# A nanobody interface with a HicA-like toxin

## The starting interface

The starting design is a 123-residue nanobody (VHH) modelled against the strands and adjoining loops of a HicA-like toxin.

Target sequence: MARVKKFDLVELDKDGWFSAKVSGKFRGLVEKTGRSNYTLHLGKRDVTNFKTKKALETWLTEKWA

Starting nanobody: QVKLEESGGGSVQAGGSLRLSCAASGHGVRFLAMGWFRQVPGKEREGVARIIVGGDSTWYADSVRDRFTISQDNAKNTVYLQMNSLKLEDTAIYYCTLRALVLDPSLKVIRVWGQGTQVTVSS

In silico complex, binder last:
């Protein structure tokens, strides 16, 4: 059965951009603008206004079970 | 293996317009974001505009907001920068750039730079 879901936010160029992965799979680009704003880019649809890294992690891991 | 083919640029009088184009090609990658940086010799390179490939999300530097428009043609993997109301301070080398996801077990996101194109605005 399943492995434990693992959320990784991999810093790209020290410019506030990250690659978000869940269990080793790429799930989107993330842009950190300021201390309390993470914008997730999913191609055609942006998902915005996560105030914390944890909120972003929770949303992604629930969506991409 | 990933290549960026830039076109456009050149010289124009202040108040004029130019359009830059950048086409991405390559195998084994997924294109994620494209855009432009610019650099004046002796200064740090600055971001100008970017667009999320296949989406509507755009970003612009404050210095170009409302004068420059970035757009894309997804069928051609090409982005365009329409540069209106050009000012002397827009003179720079403009570099197309791409973030791409490498489709192998690493799943790294890489950045690719174009060769750059000169934009010169004169009075």
């Amino acid at each position: 059965m399943a492995r434990v879901k693992k959320f990784d936010l991999v810093e790209l160029d020290k410019d506030g951009w990250f690659s978000a992965k869940v269990s080793g799979k790429f799930r989107g680009l993330v842009e950190k603008t300021g201390r309390s704003n993470y914008t997730l880019h999913l191609g055609k649809r942006d998902v915005t206004n996560f105030k914390t890294k944890k909120a972003l992690e929770t949303w992604l891991t629930e969506k991409w079970a | 293996q990933v290549k960026l083919e830039e076109s456009g640029g050149g010289s124009v009088q202040a108040g004029g317009s130019l359009r830059l184009s950048c086409a991405a090609s390559g195998h084994g990658v997924r294109f994620l974001a494209m855009g432009w940086f610019r650099q004046v010799p002796g200064k740090e390179r600055e971001g100008v505009a970017r667009i999320i490939v296949g989406g509507d999300s755009t970003w612009y530097a404050d210095s170009v907001r409302d004068r420059f428009t970035i757009s894309q043609d997804n069928a051609k993997n090409t982005v365009y920068l329409q540069m209106n109301s050009l000012k002397l301070e827009d003179t720079a080398i403009y570099y197309c750039t791409l973030r791409a996801l490498v489709l192998d077990p690493s799943l790294k996101v890489i950045r690719v730079w174009g060769q750059g194109t000169q934009v010169t605005v004169s009075s």

All structures and effects on binding are computed, with none measured experimentally. Residues are numbered sequentially along each chain rather than by an antibody scheme.

From CDR3, R99 lies against target L12 and W17, and both R99 and R111 form salt bridges with target D13 and D15. Binder L101, V109 and the CDR1 residue L32 gather around target F26, with V109 also meeting target L12. The backbones of binder S106 and L107 hydrogen-bond to target K21. From CDR2, R50 rests on target W17 and pairs with E31, I52 covers target W17 and H41, and S57 hydrogen-bonds to target D46.

## CDR2 and the face around target W17 and H41

G55→Y + S57→Y + L107→Y ranks worse than the starting design, which serves as the parent until a better design replaces it. In the parent, binder G55 only grazes target G43 and K44, while S57 and L107 supply hydrogen bonds. The edited design cannot be placed reliably. Three aromatic rings may crowd these sites, but their effects are not separable.

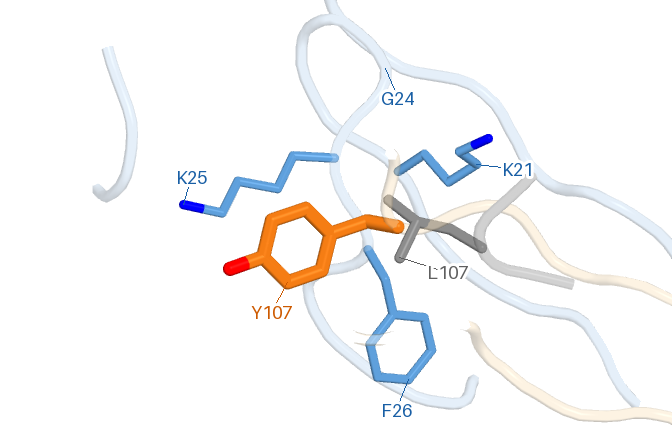
Binder L107→Y near target K21, K25 and F26, with the old side chain gray, the new one orange and target residues blue. Here and below, any dashes link polar atoms that lie close in one sampled model; the text goes by what most predictions agree on, which may be fewer bonds.

I52→Y + S57→R is predicted to be damaging. It enlarges both the isoleucine on target W17 and H41 and the serine bonded to target D46. Arginine could in principle pair with that aspartate, but no dependable pose emerges to support the idea.

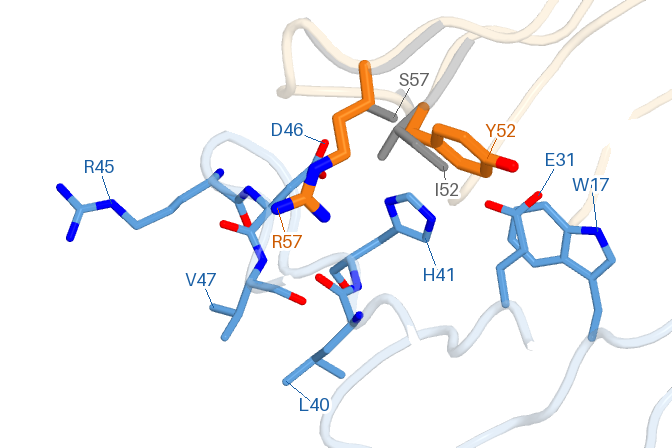
I52→Y + S57→R laid onto the parent's pose, near target W17, H41 and D46.

With I52→G + V109→R, the design ranks far worse, and its placement is uncertain. Glycine removes the side chain covering target W17 and H41, while arginine brings a charge to where valine meets target L12 and F26. Either edit could undermine the nonpolar packing.

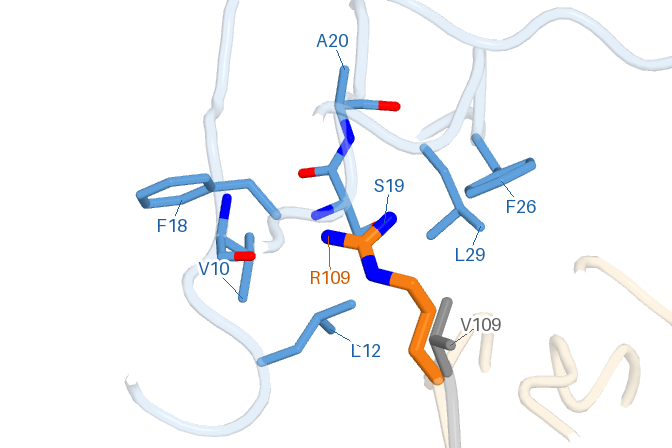
V109→R superimposed on the parent's pose, beside target L12, S19, F26 and L29.

The single edit I52→T ranks worse. Threonine branches like isoleucine but is shorter and carries a hydroxyl. Although no reliable pose is available, the result suggests that target W17 and H41 favor the larger, nonpolar surface of isoleucine.

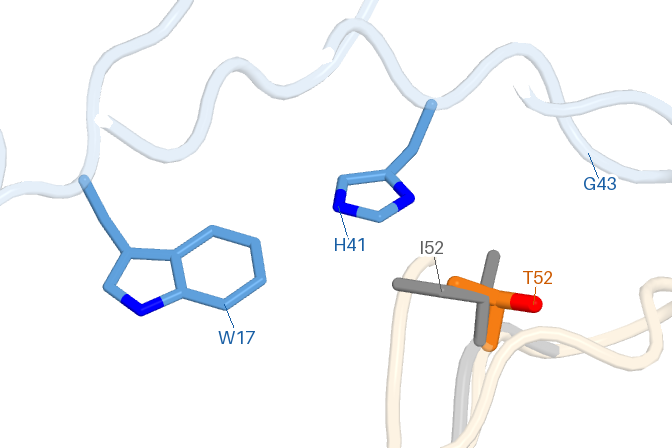
I52→T laid onto the parent's pose, with target W17, H41 and G43.

## The CDR3 base and the CDR2 flank

I110→V is predicted to be strongly advantageous. Neither residue at this CDR3 position holds a steady contact with the target, although binder I52 now also reaches target G43. Trimming one carbon may change how the loop settles, but the contacts do not explain so large a gain. This design becomes the parent.

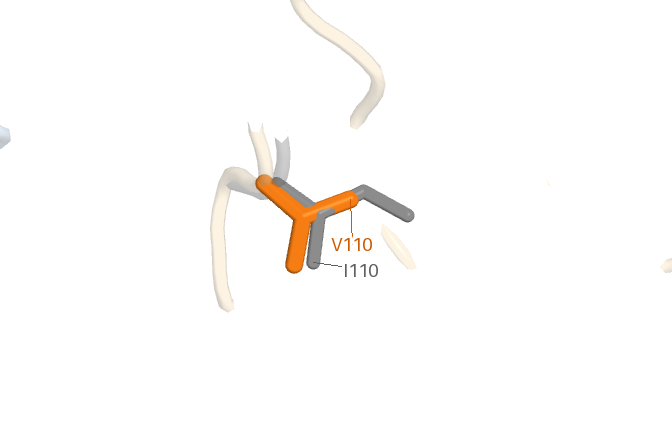
Binder I110→V, with no target residue close enough to be drawn.

R50→Y + R111→L ranks far worse than the new parent and yields no trustworthy pose. The two arginines supply salt bridges at separate sites, R50 with target E31 and R111 with target D13 and D15. Neutral replacements cannot form these pairs, a plausible cause of the loss.

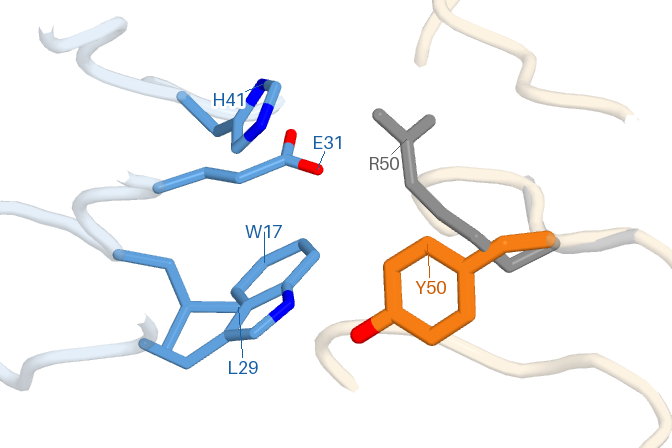
R50→Y overlaid on the parent's pose, among target W17, L29, E31 and H41.

V53→Q is predicted to be severely damaging. Valine makes only marginal contact with target G43, as does glutamine, so the contacts leave the result unexplained. The branched valine may help shape CDR2.

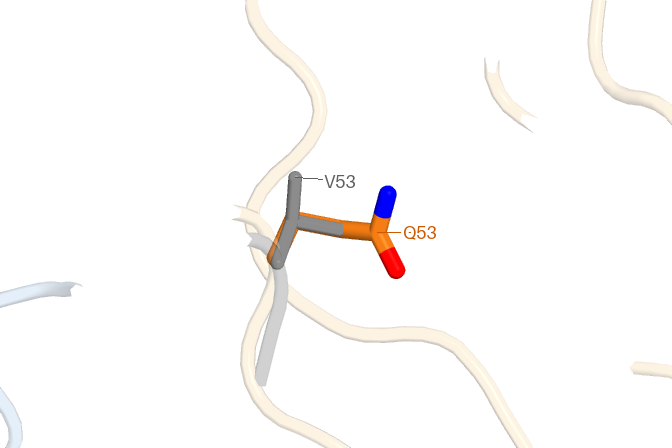
Binder V53→Q, with no target residue within drawing range.

At the same position, V53→G ranks far worse. Little direct contact with target G43 is at stake, yet the design has no well-defined placement. Glycine allows more backbone freedom, and both edits at this site are consistent with a structural role for valine.

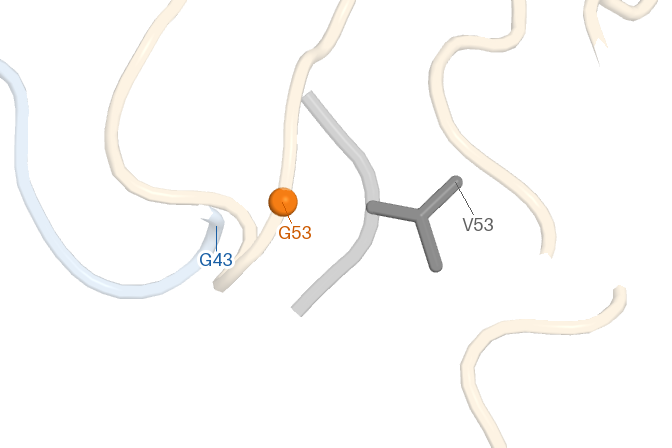
V53→G laid onto the parent's pose, next to target G43.

## The patch at target L12, W17 and L29 and its surrounding loops

L32→I + I52→T + R99→W ranks far worse. Tryptophan keeps the packing on target L12 and W17 and adds L29, but gives up the arginine's salt bridges. Binder residue 32 stays on target L29 while trading F26 for H41, and T52 retains only target H41. The nanobody shifts: its F37 and V109 reach target D15 and L29, respectively, but the hydrogen bonds to target D46 and K21 disappear. The bulky indole may contribute, although I52→T is already unfavorable alone in the starting design.

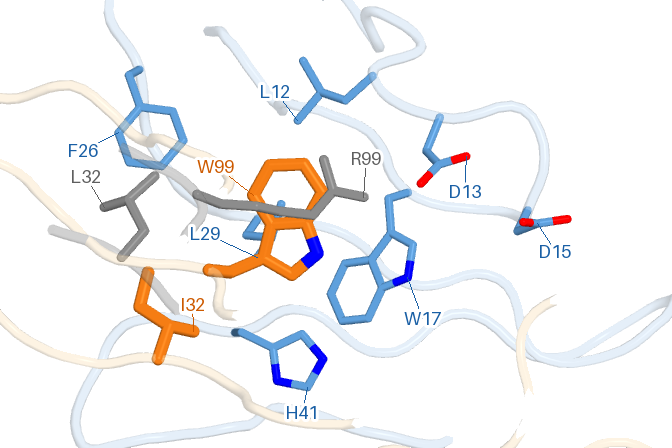
R99→W and L32→I with target L12, W17, F26, L29 and H41.

R99→L is predicted to be tolerated, ranking about level with the parent. Leucine loses the salt bridges to target D13 and D15 but extends the packing from L12 and W17 to L29, and binder V109 gains target S19. Added nonpolar contact appears to offset the missing charge. The parent keeps R99.

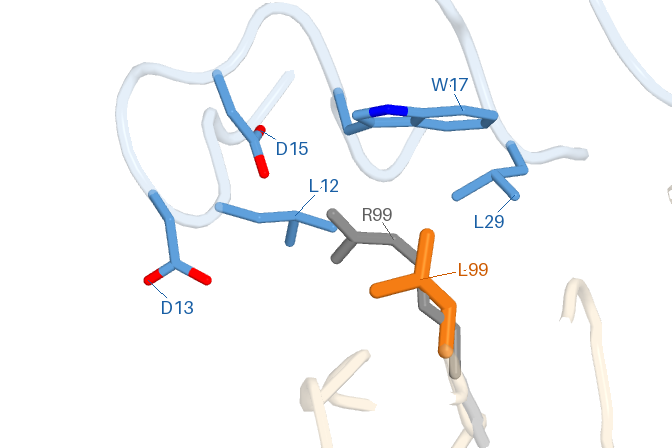
R99→L among target L12, D13, D15, W17 and L29.

For G54→S, the prediction is strongly damaging, with no settled pose. The parent's glycine just brushes target G43 and K44. Even a small side chain may lack room here, or the CDR2 turn may need backbone angles that glycine adopts most easily.

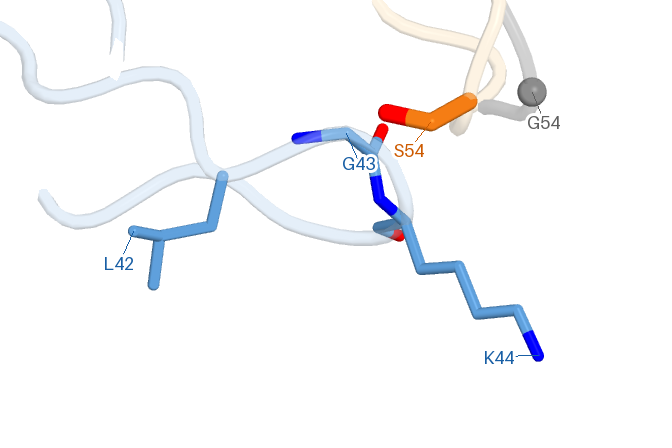
G54→S overlaid on the parent's pose, beside target L42, G43 and K44.

I52→G + R111→D ranks far worse. The first edit strips away the side chain on target W17, H41 and G43, and the second reverses the charge facing target D13 and D15. Lost packing and repulsion are both reasonable explanations, though the complex is too uncertain to distinguish them.

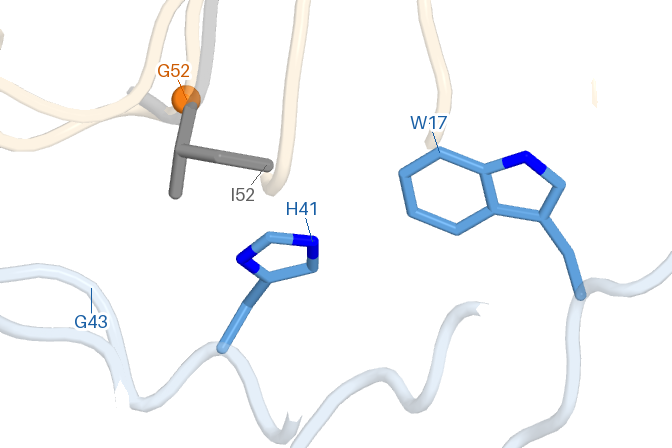
I52→G laid onto the parent's pose, facing target W17, H41 and G43.

The combination I52→Y + L101→V + V109→T is predicted to be highly damaging and cannot be positioned with confidence. It puts a ring in place of the isoleucine on target W17 and H41, shortens the leucine on target F26, and brings a hydroxyl toward target L12 and F26. Any of these could disturb a close fit.

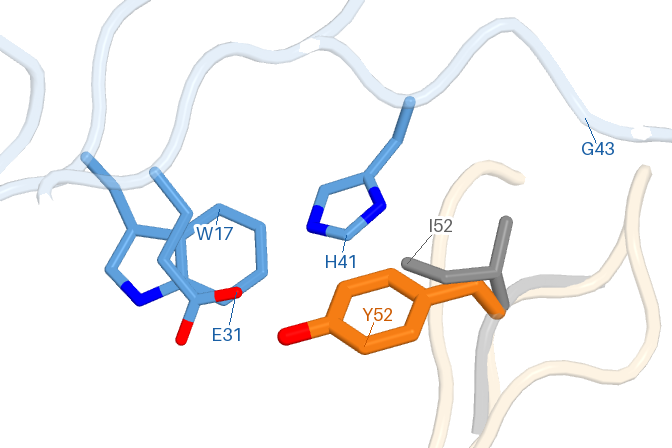
I52→Y superimposed on the parent's pose, near target W17, E31, H41 and G43.

V53→N + R99→I + L101→I ranks worse. Like leucine, I99 contacts target L12, W17 and L29 without salt bridges. Binder I101 stays on target F26, and N53 still skims target G43. Elsewhere V109 gains target S19, but L32 leaves target L29, I52 leaves target G43, and S106 loses its bond to target K21. These scattered losses suggest a looser fit that cannot be assigned to one edit.

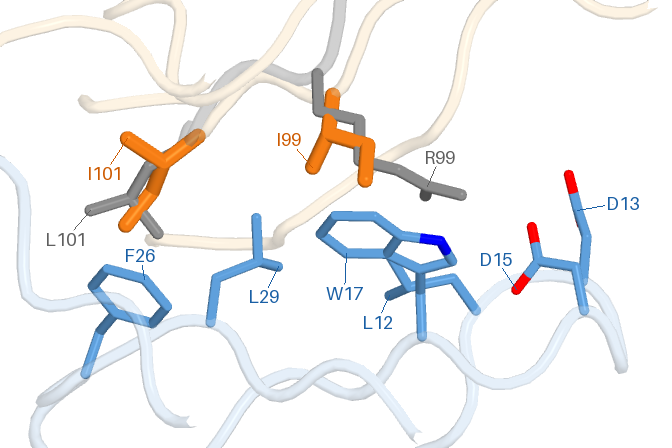
R99→I and L101→I with target L12, W17, F26 and L29.

R99→F + R111→K is predicted to be advantageous. Phenylalanine gives up the salt bridges and spans target L12, W17 and L29, while lysine keeps the pairing with target D13 and D15 and adds packing against D13. Binder F37, in the framework, gains target D15, and V109 gains target S19. The pair seems to divide the work, with a ring on the hydrophobic patch and a charge on the acidic loop, although neither edit is tested alone. Both join V110 in the parent.

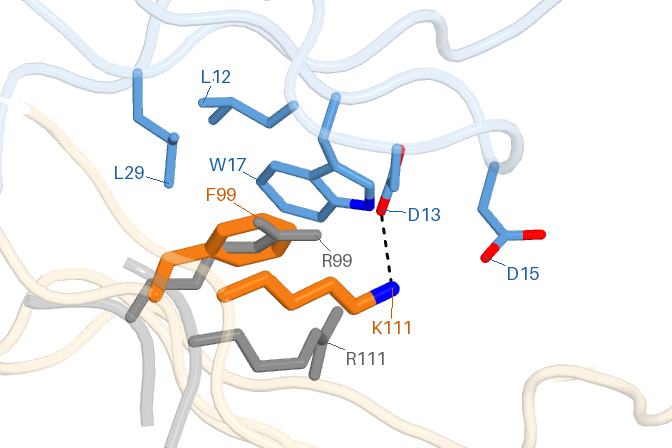
R99→F + R111→K beside target L12, D13, D15, W17 and L29.

G54→D + F99→I + L101→Y ranks far worse than this parent. Aspartate packs against target G43 and K44 and hydrogen-bonds to the K44 backbone, while I99 and Y101 keep their predecessors' partners. However, binder L32 loses target L29, I52 loses target G43, and S106 loses its bond to target K21. The new local contacts may come at the expense of the wider fit.

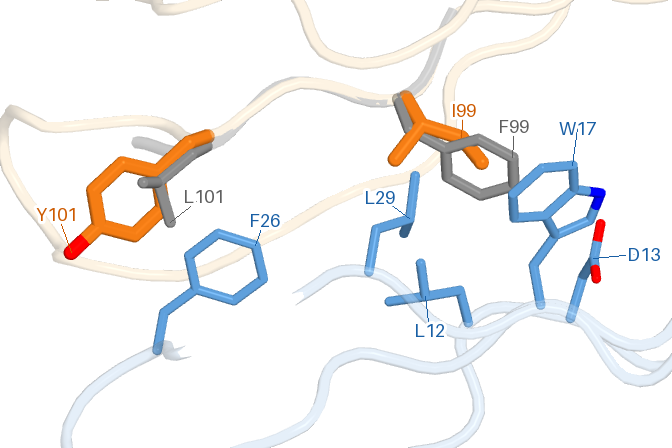
F99→I and L101→Y near target L12, W17, F26 and L29.

R50→Q + G54→L + K111→R is predicted to be very damaging, and no credible pose results. Glutamine cannot form the salt bridge to target E31, and leucine replaces a glycine where even serine is unfavorable. These seem likelier causes than R111, which pairs with target D13 and D15 in earlier parents.

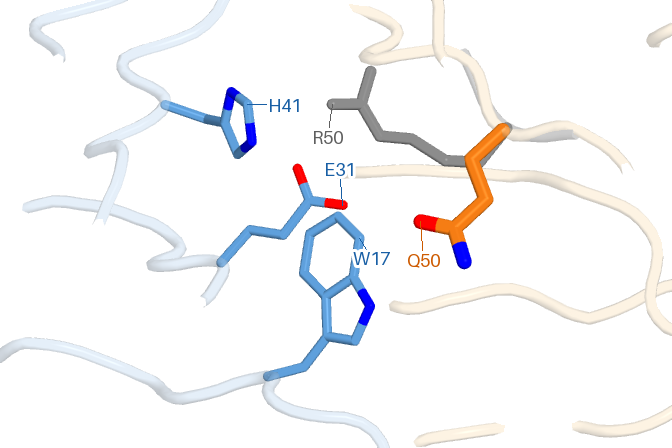
R50→Q laid onto the parent's pose, with target W17, E31 and H41.

## CDR3 beside target K25 and F26

A100→V + V102→L + L107→E ranks better. Where L107 offers a backbone hydrogen bond to target K21, glutamate instead lies along target K25 and F26 and hydrogen-bonds to the F26 backbone. Its carboxylate suits a backbone NH, and its length may allow packing on the way. Binder positions 100 and 102 have no persistent target contact before or after, but could influence loop shape, so the gain belongs to the set. All three edits enter the parent.

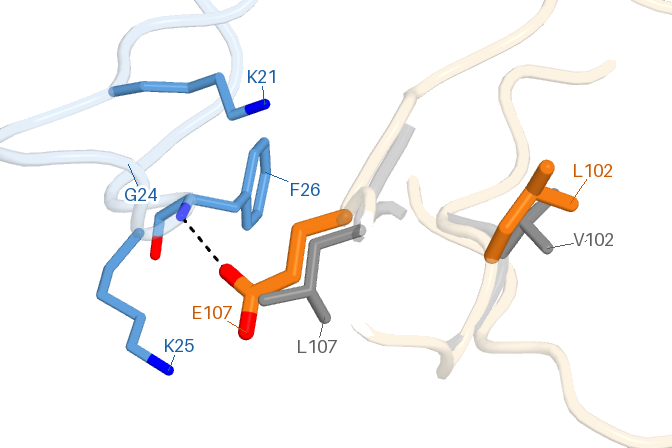
L107→E and V102→L with target K21, G24, K25 and F26.

F99→L + E107→D + K111→R ranks far worse. Leucine still meets target L12, W17 and L29, and aspartate keeps the contacts with target F26 while forming a salt bridge to K25. The losses centre on the acidic loop: R111 pairs only with target D15, which itself loses the packing from binder F37 and a salt bridge from binder R45. Weaker engagement of this loop may explain why conservative edits together cost so much.

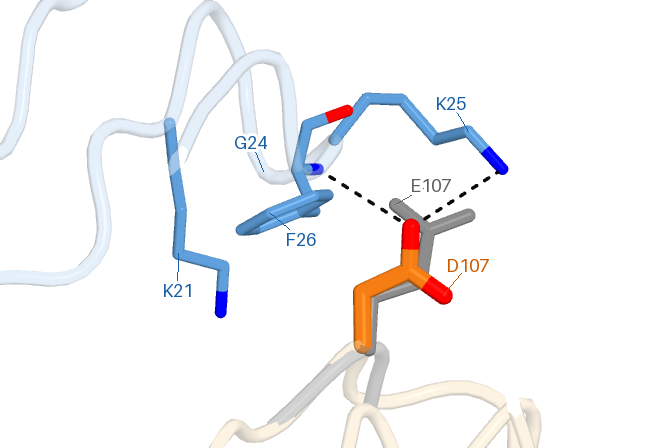
E107→D beside target K21, G24, K25 and F26.

## The whole interface

The best design carries R99→F + A100→V + V102→L + L107→E + I110→V + R111→K. It ranks far better than the starting design, and its interface is predicted with confidence.

Final nanobody: QVKLEESGGGSVQAGGSLRLSCAASGHGVRFLAMGWFRQVPGKEREGVARIIVGGDSTWYADSVRDRFTISQDNAKNTVYLQMNSLKLEDTAIYYCTLFVLLLDPSEKVVKVWGQGTQVTVSS

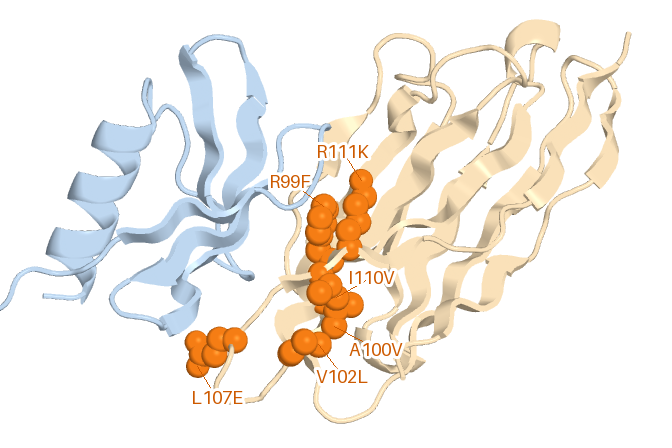
The final complex, with the target pale blue, the binder pale orange and side chains that differ from the start shown as orange spheres.

The predictions favor a hydrophobic centre bordered by matched charges. At binder position 99, phenylalanine covers target L12, W17 and L29, in combination with K111 on target D13 and D15. Framework F37 and R45 also engage D15. Aliphatic side chains at binder 32, 101 and 109 surround target F26, and E107, introduced alongside V100 and L102, reaches its backbone. In CDR2, the favored arrangement keeps R50 against target E31 and I52 on target W17 and H41. Binder S57 and the S106 backbone add hydrogen bonds to target D46 and K21, respectively.

Positions with little or no target contact also matter, since single edits support V53, G54 and V110 in the binder. The predictions disfavor every tested replacement of I52, V53 or G54, as well as combinations that remove the positive charge at 50 or 111 or make 109 polar. They favor added packing that leaves the rest of the interface seated, and an extra hydrogen bond or salt bridge does not by itself signal a better design.